Scientist: The target is eotaxin-like isoform X1 from Clupeidae: MILEKTKQVLILTLLVLLSGWVNCQAGKFRRPTKVSTQCCTKVSNAVIRNITEAKPQSALAPCVEAILFITNDGKKFCTNPKARWVKGALKALIMATRLEVDTTSP

The starting nanobody, numbered sequentially, is: DVQLVESGGGLVQPGGSLRLSCAASESLSPDDSLAWYRQGPGEQRELVAVIFGQSVKDYADSVKGRFTISRDNAKNMVYLLMSNLRPEDTAVYYCNRVNSRPWGQGTQVTVSS

A model of the two together, with the target as the first chain:
Amino acid sequence: MILEKTKQVLILTLLVLLSGWVNCQAGKFRRPTKVSTQCCTKVSNAVIRNITEAKPQSALAPCVEAILFITNDGKKFCTNPKARWVKGALKALIMATRLEVDTTSP
Amino acid sequence: DVQLVESGGGLVQPGGSLRLSCAASESLSPDDSLAWYRQGPGEQRELVAVIFGQSVKDYADSVKGRFTISRDNAKNMVYLLMSNLRPEDTAVYYCNRVNSRPWGQGTQVTVSS
């Protein structure tokens, strides 16, 4: 009777451990092995100079909310939208681009 | 290009409120930057309010604290809530994606007693 209960406990314990082990392995095999990051996954408050273009990015995992700044040499920087200098930089980009468009607009 | 159509303009008294609407012909990307501009009689078109992506908003100094830009991605709408309106806010108001053409017809806002 004690030996039979011990066997039942061992069998149930093994089944639980095997189920946990299989679930863990299945999670590992589900992940893409290599994915090129197409978005900002972290951001910086560093001031970016010589900006020519800005692309806002919405938060959607693994991507975080960011402003992608592009410099005149083509480098790309992931910037915190809340950094104090960012509003001014974005406004300046719009004003520069707007002037060129307004000279050709009816 | 996405076509944007302005509406909600009208005649309002000083101190009044008005909400402008901007309907997009296609789904707007959540990453698009959207702006309201205005052009008064004999004036150049000026930026009034902008939303960069979802959360970064900025305003012309003349409307700061009185105007609010917002967007509703599910409805493909952009809004400008104007409060405490003044006669100098009288203009044709235009909505567009930043750095985009063409301009819509605009919506007239007139603030007069």
């Amino acid at each position: 009777m004690i030996l039979e209960k011990t066997k039942q406990v061992l069998i149930l314990t093994l089944l639980v451990l095997l189920s946990g082990w299989v679930n863990c392995q299945a999670g590992k095999f589900r992940r893409p092995t290599k994915v090129s990051t197409q978005c900002c996954t972290k951001v910086s408050n560093a001031v970016i100079r010589n900006i020519t273009e800005a692309k806002p990015q919405s938060a959607l995992a693994p991507c975080v909310e960011a402003i992608l700044f592009i410099t005149n040499d083509g480098k790309k920087f992931c910037t915190n939208p809340k950094a104090r200098w960012v509003k001014g930089a974005l406004k300046a980009l719009i004003m520069a681009t707007r002037l060129e468009v307004d000279t050709t607009s009816p | 290009d996405v076509q944007l159509v302005e509406s909600g303009g009208g005649l309002v008294q000083p101190g009044g409120s008005l909400r402008l609407s901007c309907a997009a012909s296609e789904s707007l990307s959540p990453d698009d930057s959207l702006a309201w501009y205005r052009q008064g009689p004999g004036e150049q078109r000026e930026l009034v309010a902008v939303i960069f992506g979802q959360s970064v908003k900025d305003y012309a100094d003349s409307v700061k604290g009185r105007f609010t830009i917002s967007r509703d991605n599910a409805k493909n709408m952009v809004y400008l809530l104007m409060s405490n309106l003044r006669p100098e806010d009288t203009a044709v108001y235009y909505c567009n994606r930043v750095n985009s053409r063409p301009w819509g017809q605009g919506t007239q806002v007139t603030v007069s007693s």

All structures, and every verdict on whether binding rises, falls or holds, are computed rather than measured.

What does F52Y do? The binder's F52, in CDR2, rests against target helix residues L90 and I94.

Colleague: It gives a predicted gain and becomes the incumbent. Tyrosine touches the same two residues, while binder D31 loses its packing against target Q57. The contacts don't explain why the added hydroxyl helps.

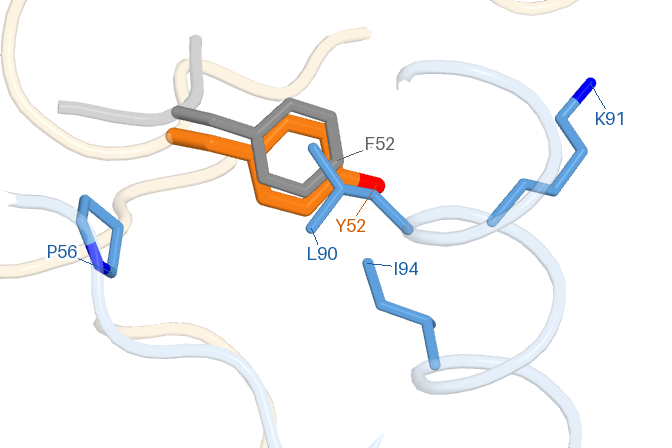
F52Y beside target L90 and I94, with the old side chain gray, the new one orange and target residues blue. Dashes in these pictures mark polar contacts in a single prediction; the text goes by what most predictions agree on, which may be fewer bonds.

Scientist: And S33V in CDR1, where serine only grazes target P56?

Colleague: That is a large predicted loss, with no reliable placement of the binder. There may be too little room for a branched side chain.

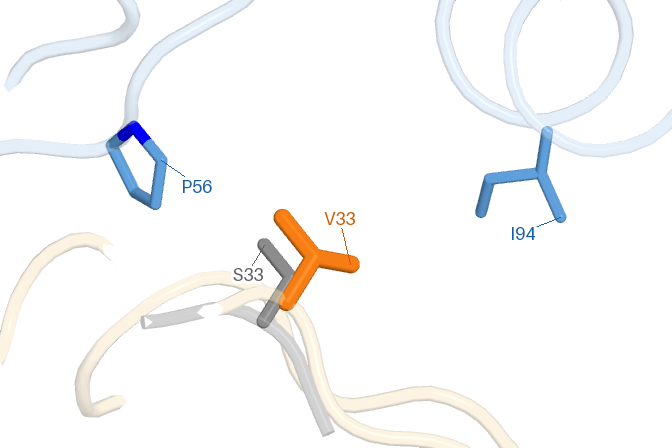
S33V with target P56 and I94.

Scientist: Binder V56, in CDR2, leans on target P81. What about V56L?

Colleague: It is a better predicted binder, so the incumbent now carries F52Y/V56L. Leucine meets target K87, perhaps reaching the lysine's hydrocarbon stem more easily. Binder Y37 also picks up target R98, and binder R101 picks up target V101.

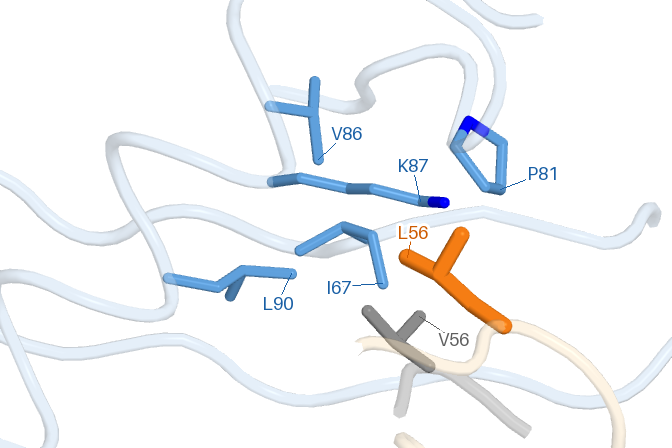
V56L with target I67, P81, K87 and L90.

Scientist: How about K57I/R101G? Binder K57 hydrogen-bonds through its backbone to target K87, while R101, in CDR3, touches target V101 and hydrogen-bonds to T104.

Colleague: The pair brings a predicted loss. I57 keeps the backbone bond. Target R98 gains backbone bonds from binder S100 and G101 and contact with W103, but loses its bond to binder R45. This design alone cannot separate the swaps.

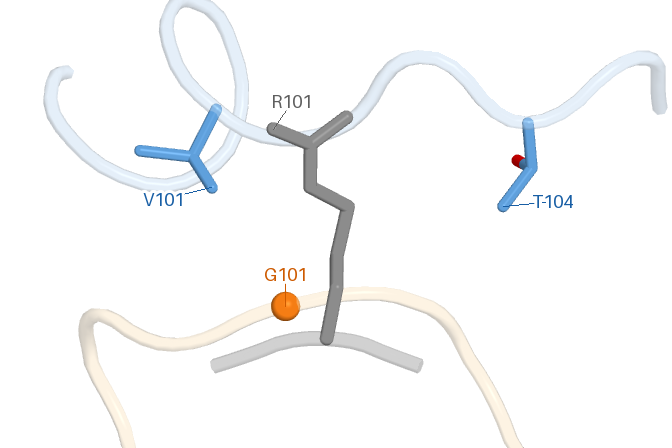
R101G with target V101 and T104.

Scientist: And K57I alone, at that backbone link to target K87?

Colleague: It too is a poorer predicted binder, so lysine stays. The bond survives, leaving the result unexplained by contacts. Lysine may simply suit a position facing solvent.

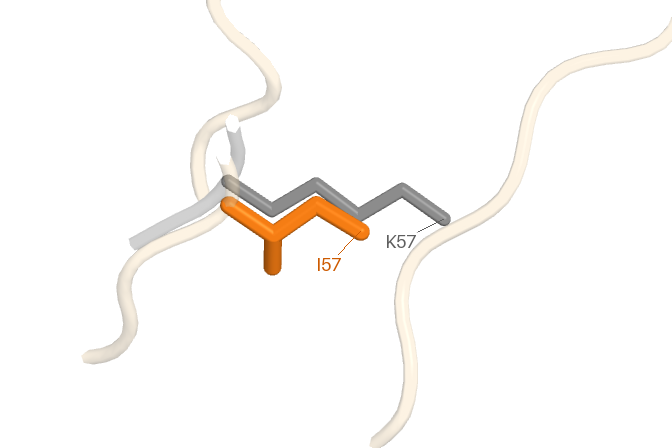
K57I, with no target residue near enough to draw.

Scientist: In CDR3, V98 sits against target I94. What happens with V98W?

Colleague: Predicted binding falls sharply, and no convincing pose emerges. Tryptophan is probably too bulky for valine's place beside the helix.

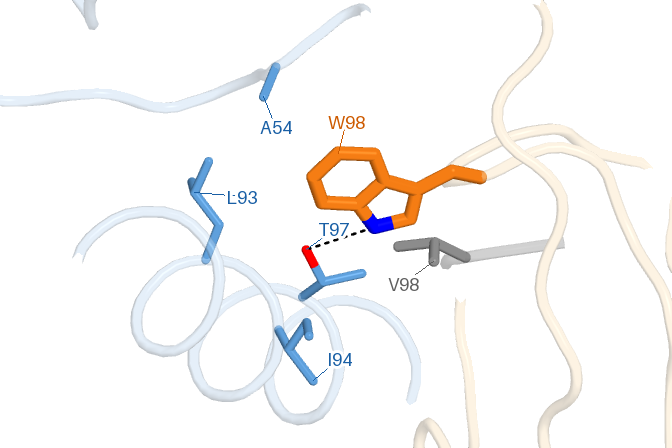
V98W with target A54, L93, I94 and T97.

Scientist: What about Y52F, with L56 now present? The tyrosine lies on target L90 and I94.

Colleague: The reversal causes a large predicted loss and leaves the pose uncertain. That suggests the hydroxyl matters, although no hydrogen-bond partner on the target is evident.

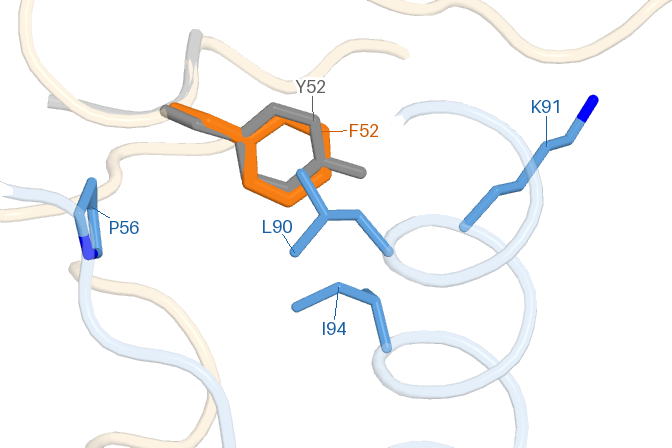
Y52F with target P56, L90, K91 and I94.

Scientist: Suppose we take Y52F/L56I, changing both that ring and the leucine against target K87?

Colleague: It is a much poorer predicted binder. F52 still meets target L90 and I94, and I56 reaches I67, P81 and K87, while binder D58 loses its packing on K87. Isoleucine's wider contacts apparently cannot make up for the missing hydroxyl.

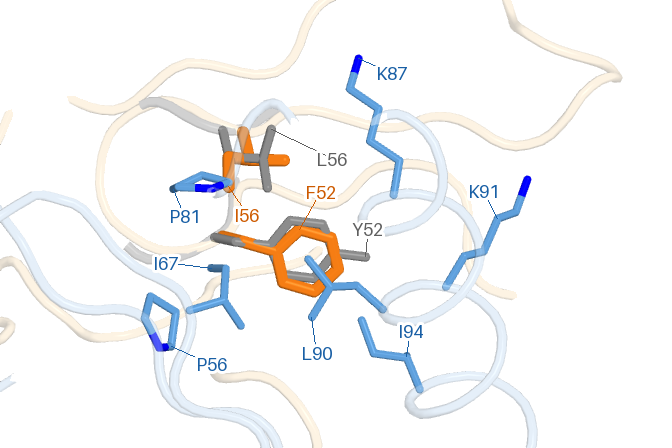
Y52F/L56I with target I67, P81, K87, L90 and I94.

Scientist: What of S100G/R101G in CDR3? S100 has no consistent partner, and R101 contacts target V101 and T104.

Colleague: A predicted gain puts both swaps into the incumbent. The binder shifts, and both glycine backbones hydrogen-bond to target R98, which gives up its bond to binder R45. Framework residues Y37 and R45 settle against target L99, and binder V50 against I94. Flexible glycines may let the loop approach the helix, though neither swap earns the credit alone.

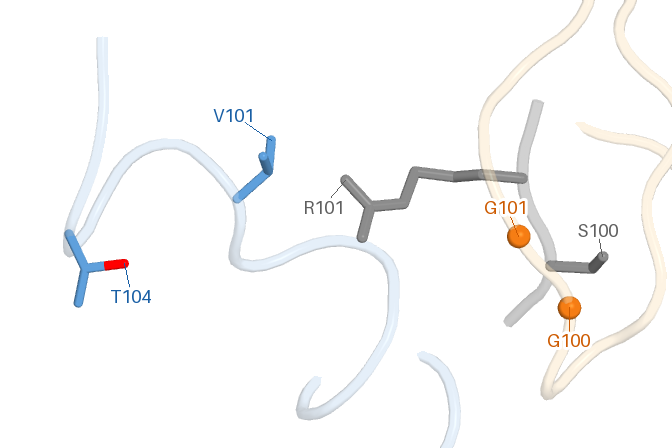
S100G/R101G with target V101 and T104.

Scientist: From there, how does Y52F/G100S fare? Y52 touches target L90 and I94, and G100 bonds to target R98.

Colleague: The predicted loss is large. Both new residues keep those contacts, but the framework lets go of target L99, and new contacts with target T97 and D102 don't compensate. Earlier designs cast suspicion on Y52F, leaving serine's share unclear.

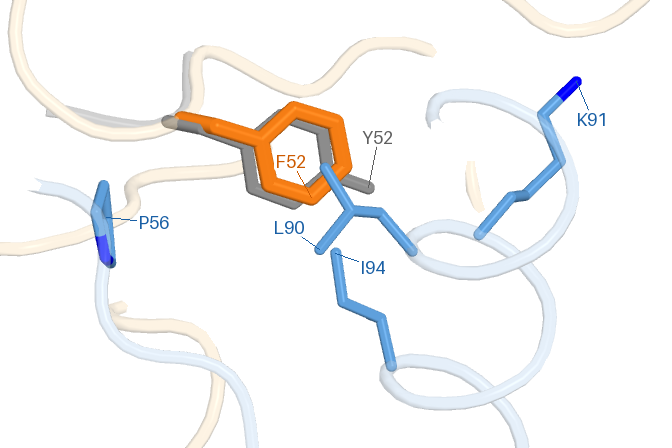
Y52F with target P56, L90, K91 and I94.

Scientist: Consider S55R/G101E. S55, in CDR2, hydrogen-bonds to target E65, and the G101 backbone to target R98.

Colleague: That makes a far poorer predicted binder. R55 forms a salt bridge with E65, but the pose moves, E101 finds no stable partner, and both the G100 bond to R98 and the packing on target L99 disappear. Glutamate may disrupt the loop's fit, but the arginine's effect isn't isolated.

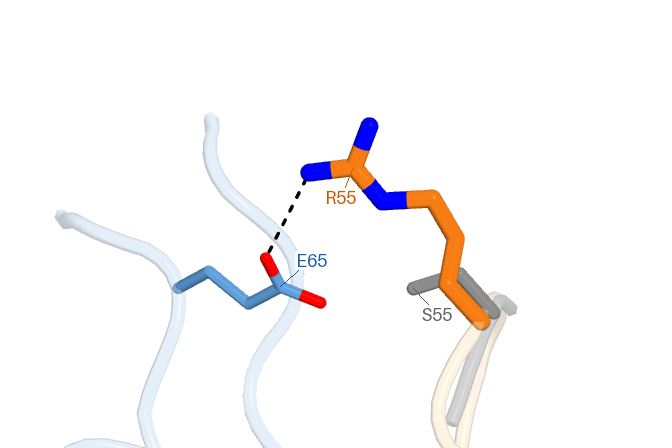
S55R with target E65.

Scientist: And Y52W/K57I, at the ring on target L90 and I94 and the backbone link to K87?

Colleague: The result is a predicted loss. Those contacts persist and tryptophan adds target A54, while binder D31 slips off target P56. Since K57I is unfavorable by itself, tryptophan cannot be assigned the blame.

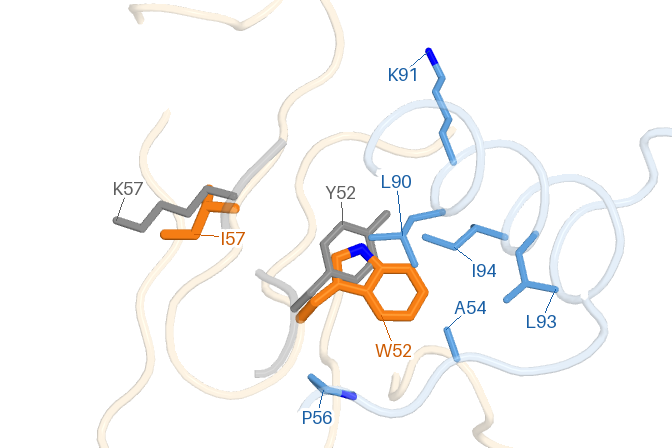
Y52W/K57I with target A54, P56, L90 and I94.

Scientist: What does P30L/Y52A do? P30, in CDR1, just brushes target S58, and Y52 covers L90 and I94.

Colleague: Predicted binding drops steeply. L30 remains marginal, and A52 only skims target P56 and L90. Losing the ring's hydrophobic surface is the likelier cause, even though binder V50, L56 and D58 gain contacts.

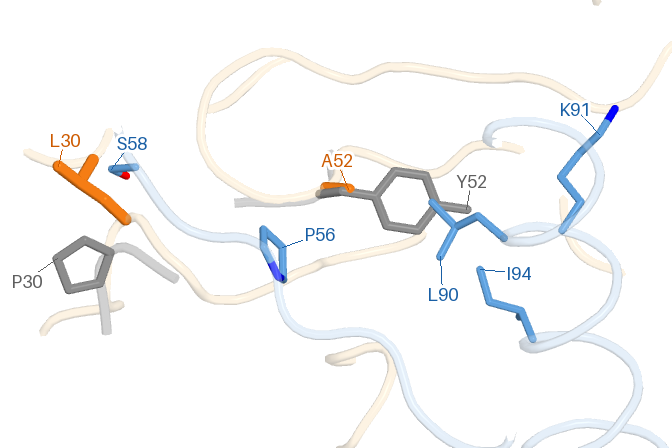
P30L/Y52A with target P56, S58, L90 and I94.

Scientist: How about L56Y/G101A, where leucine meets target K87 and glycine bonds to target R98?

Colleague: It shows a large predicted loss, with no trustworthy pose. Tyrosine could crowd the site, alanine could restrict the loop, or both.

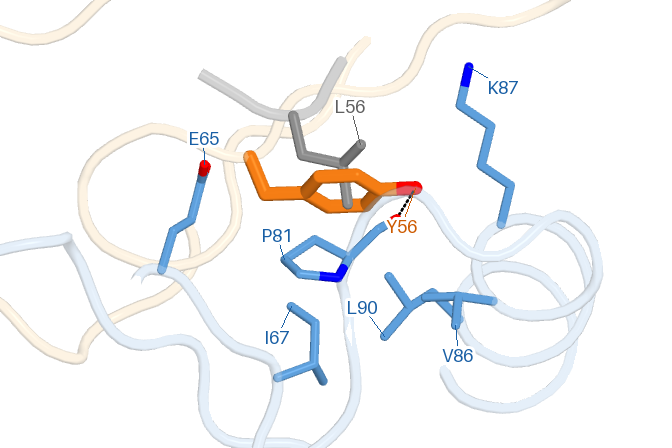
L56Y with target E65, I67, P81 and K87.

Scientist: What if Y52E replaces the ring against target L90 and I94?

Colleague: It is a much poorer predicted binder and cannot be placed reliably. Burying a charge against those nonpolar side chains is probably costly.

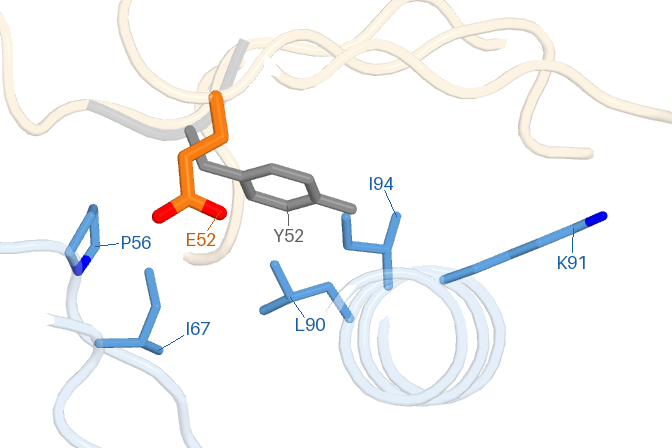
Y52E with target P56, I67, L90 and I94.

Scientist: In CDR1, D31 touches target P56 and hydrogen-bonds to both the backbone and side chain of S58. What about D31V?

Colleague: A large predicted loss follows, without a dependable pose. Valine's side chain cannot form those hydrogen bonds, which likely anchor the loop.

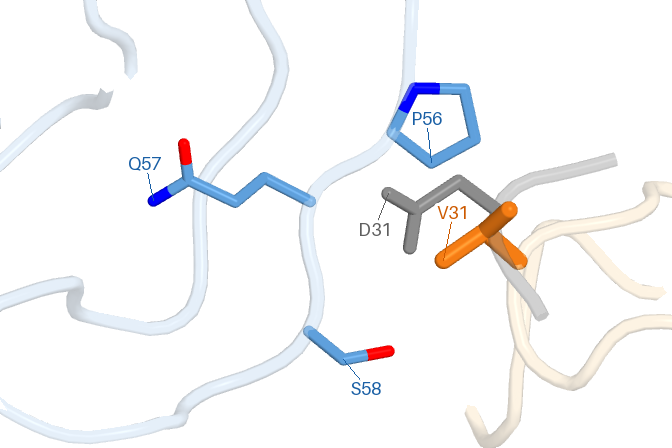
D31V with target P56, Q57 and S58.

Scientist: And Y52F alone, with both glycines present and the tyrosine still on target L90 and I94?

Colleague: Again the predicted loss is large and the pose unresolved. The preference for tyrosine holds with the altered CDR3.

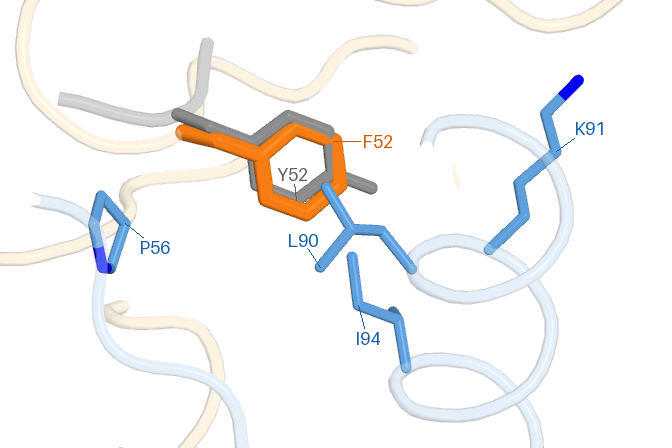
Y52F with target P56, L90, K91 and I94.

Scientist: What does G101Q do, given glycine's backbone bond to target R98?

Colleague: It yields a far poorer predicted binder. The pose shifts, and glutamine merely grazes target V101 and T104. Binder R45 regains its bond to R98, but G100 loses its own, and the packing on target L99 goes. A side chain here seems to hinder the close approach that paired glycines allow.

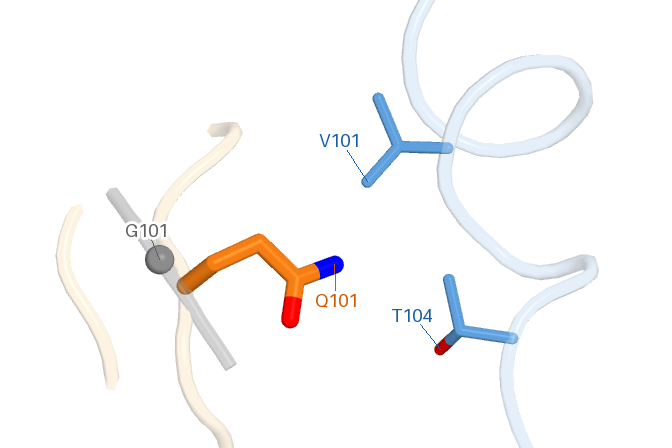
G101Q with target V101 and T104, the old binder laid onto the new pose.

Scientist: Which design is best overall?

Colleague: The incumbent, F52Y/V56L/S100G/R101G, is a far better predicted binder than the start, with moderate confidence in its modelled interface: DVQLVESGGGLVQPGGSLRLSCAASESLSPDDSLAWYRQGPGEQRELVAVIYGQSLKDYADSVKGRFTISRDNAKNMVYLLMSNLRPEDTAVYYCNRVNGGPWGQGTQVTVSS

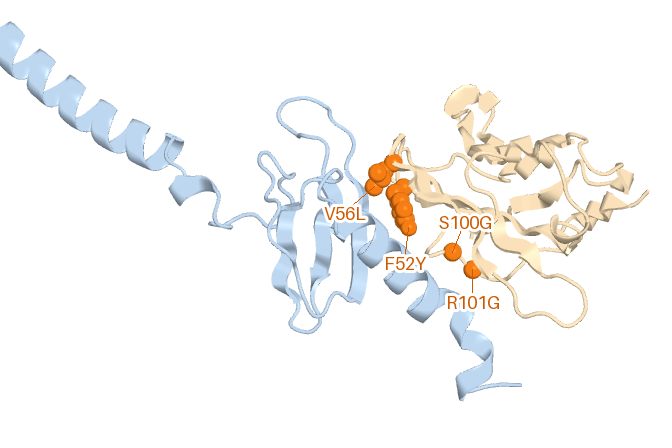
The final complex, with the target pale blue, the binder pale orange and side chains that differ from the start as orange spheres.

Scientist: So what does this target want from a binder?

Colleague: The predictions favor nonpolar packing along its helical face. Binder Y37, L47, V50, Y52 and V98 gather around target I94, with Y37 and R45 on L99. Tyrosine is preferred at binder position 52, even over phenylalanine, and leucine at 56 against target K87. Glycines at 100 and 101 offer their backbones to target R98, with binder W103 alongside.

They also favor keeping the polar links: binder D31 to target S58, S55 to E65, the K57 backbone to K87, and binder D58's salt bridge to K91, though D58 is never swapped.

They argue against valine at binder positions 31 or 33, tryptophan at 98, glutamate at 52, isoleucine at 57 and giving up glycine at 101. Added contacts alone are no assurance of better predicted binding.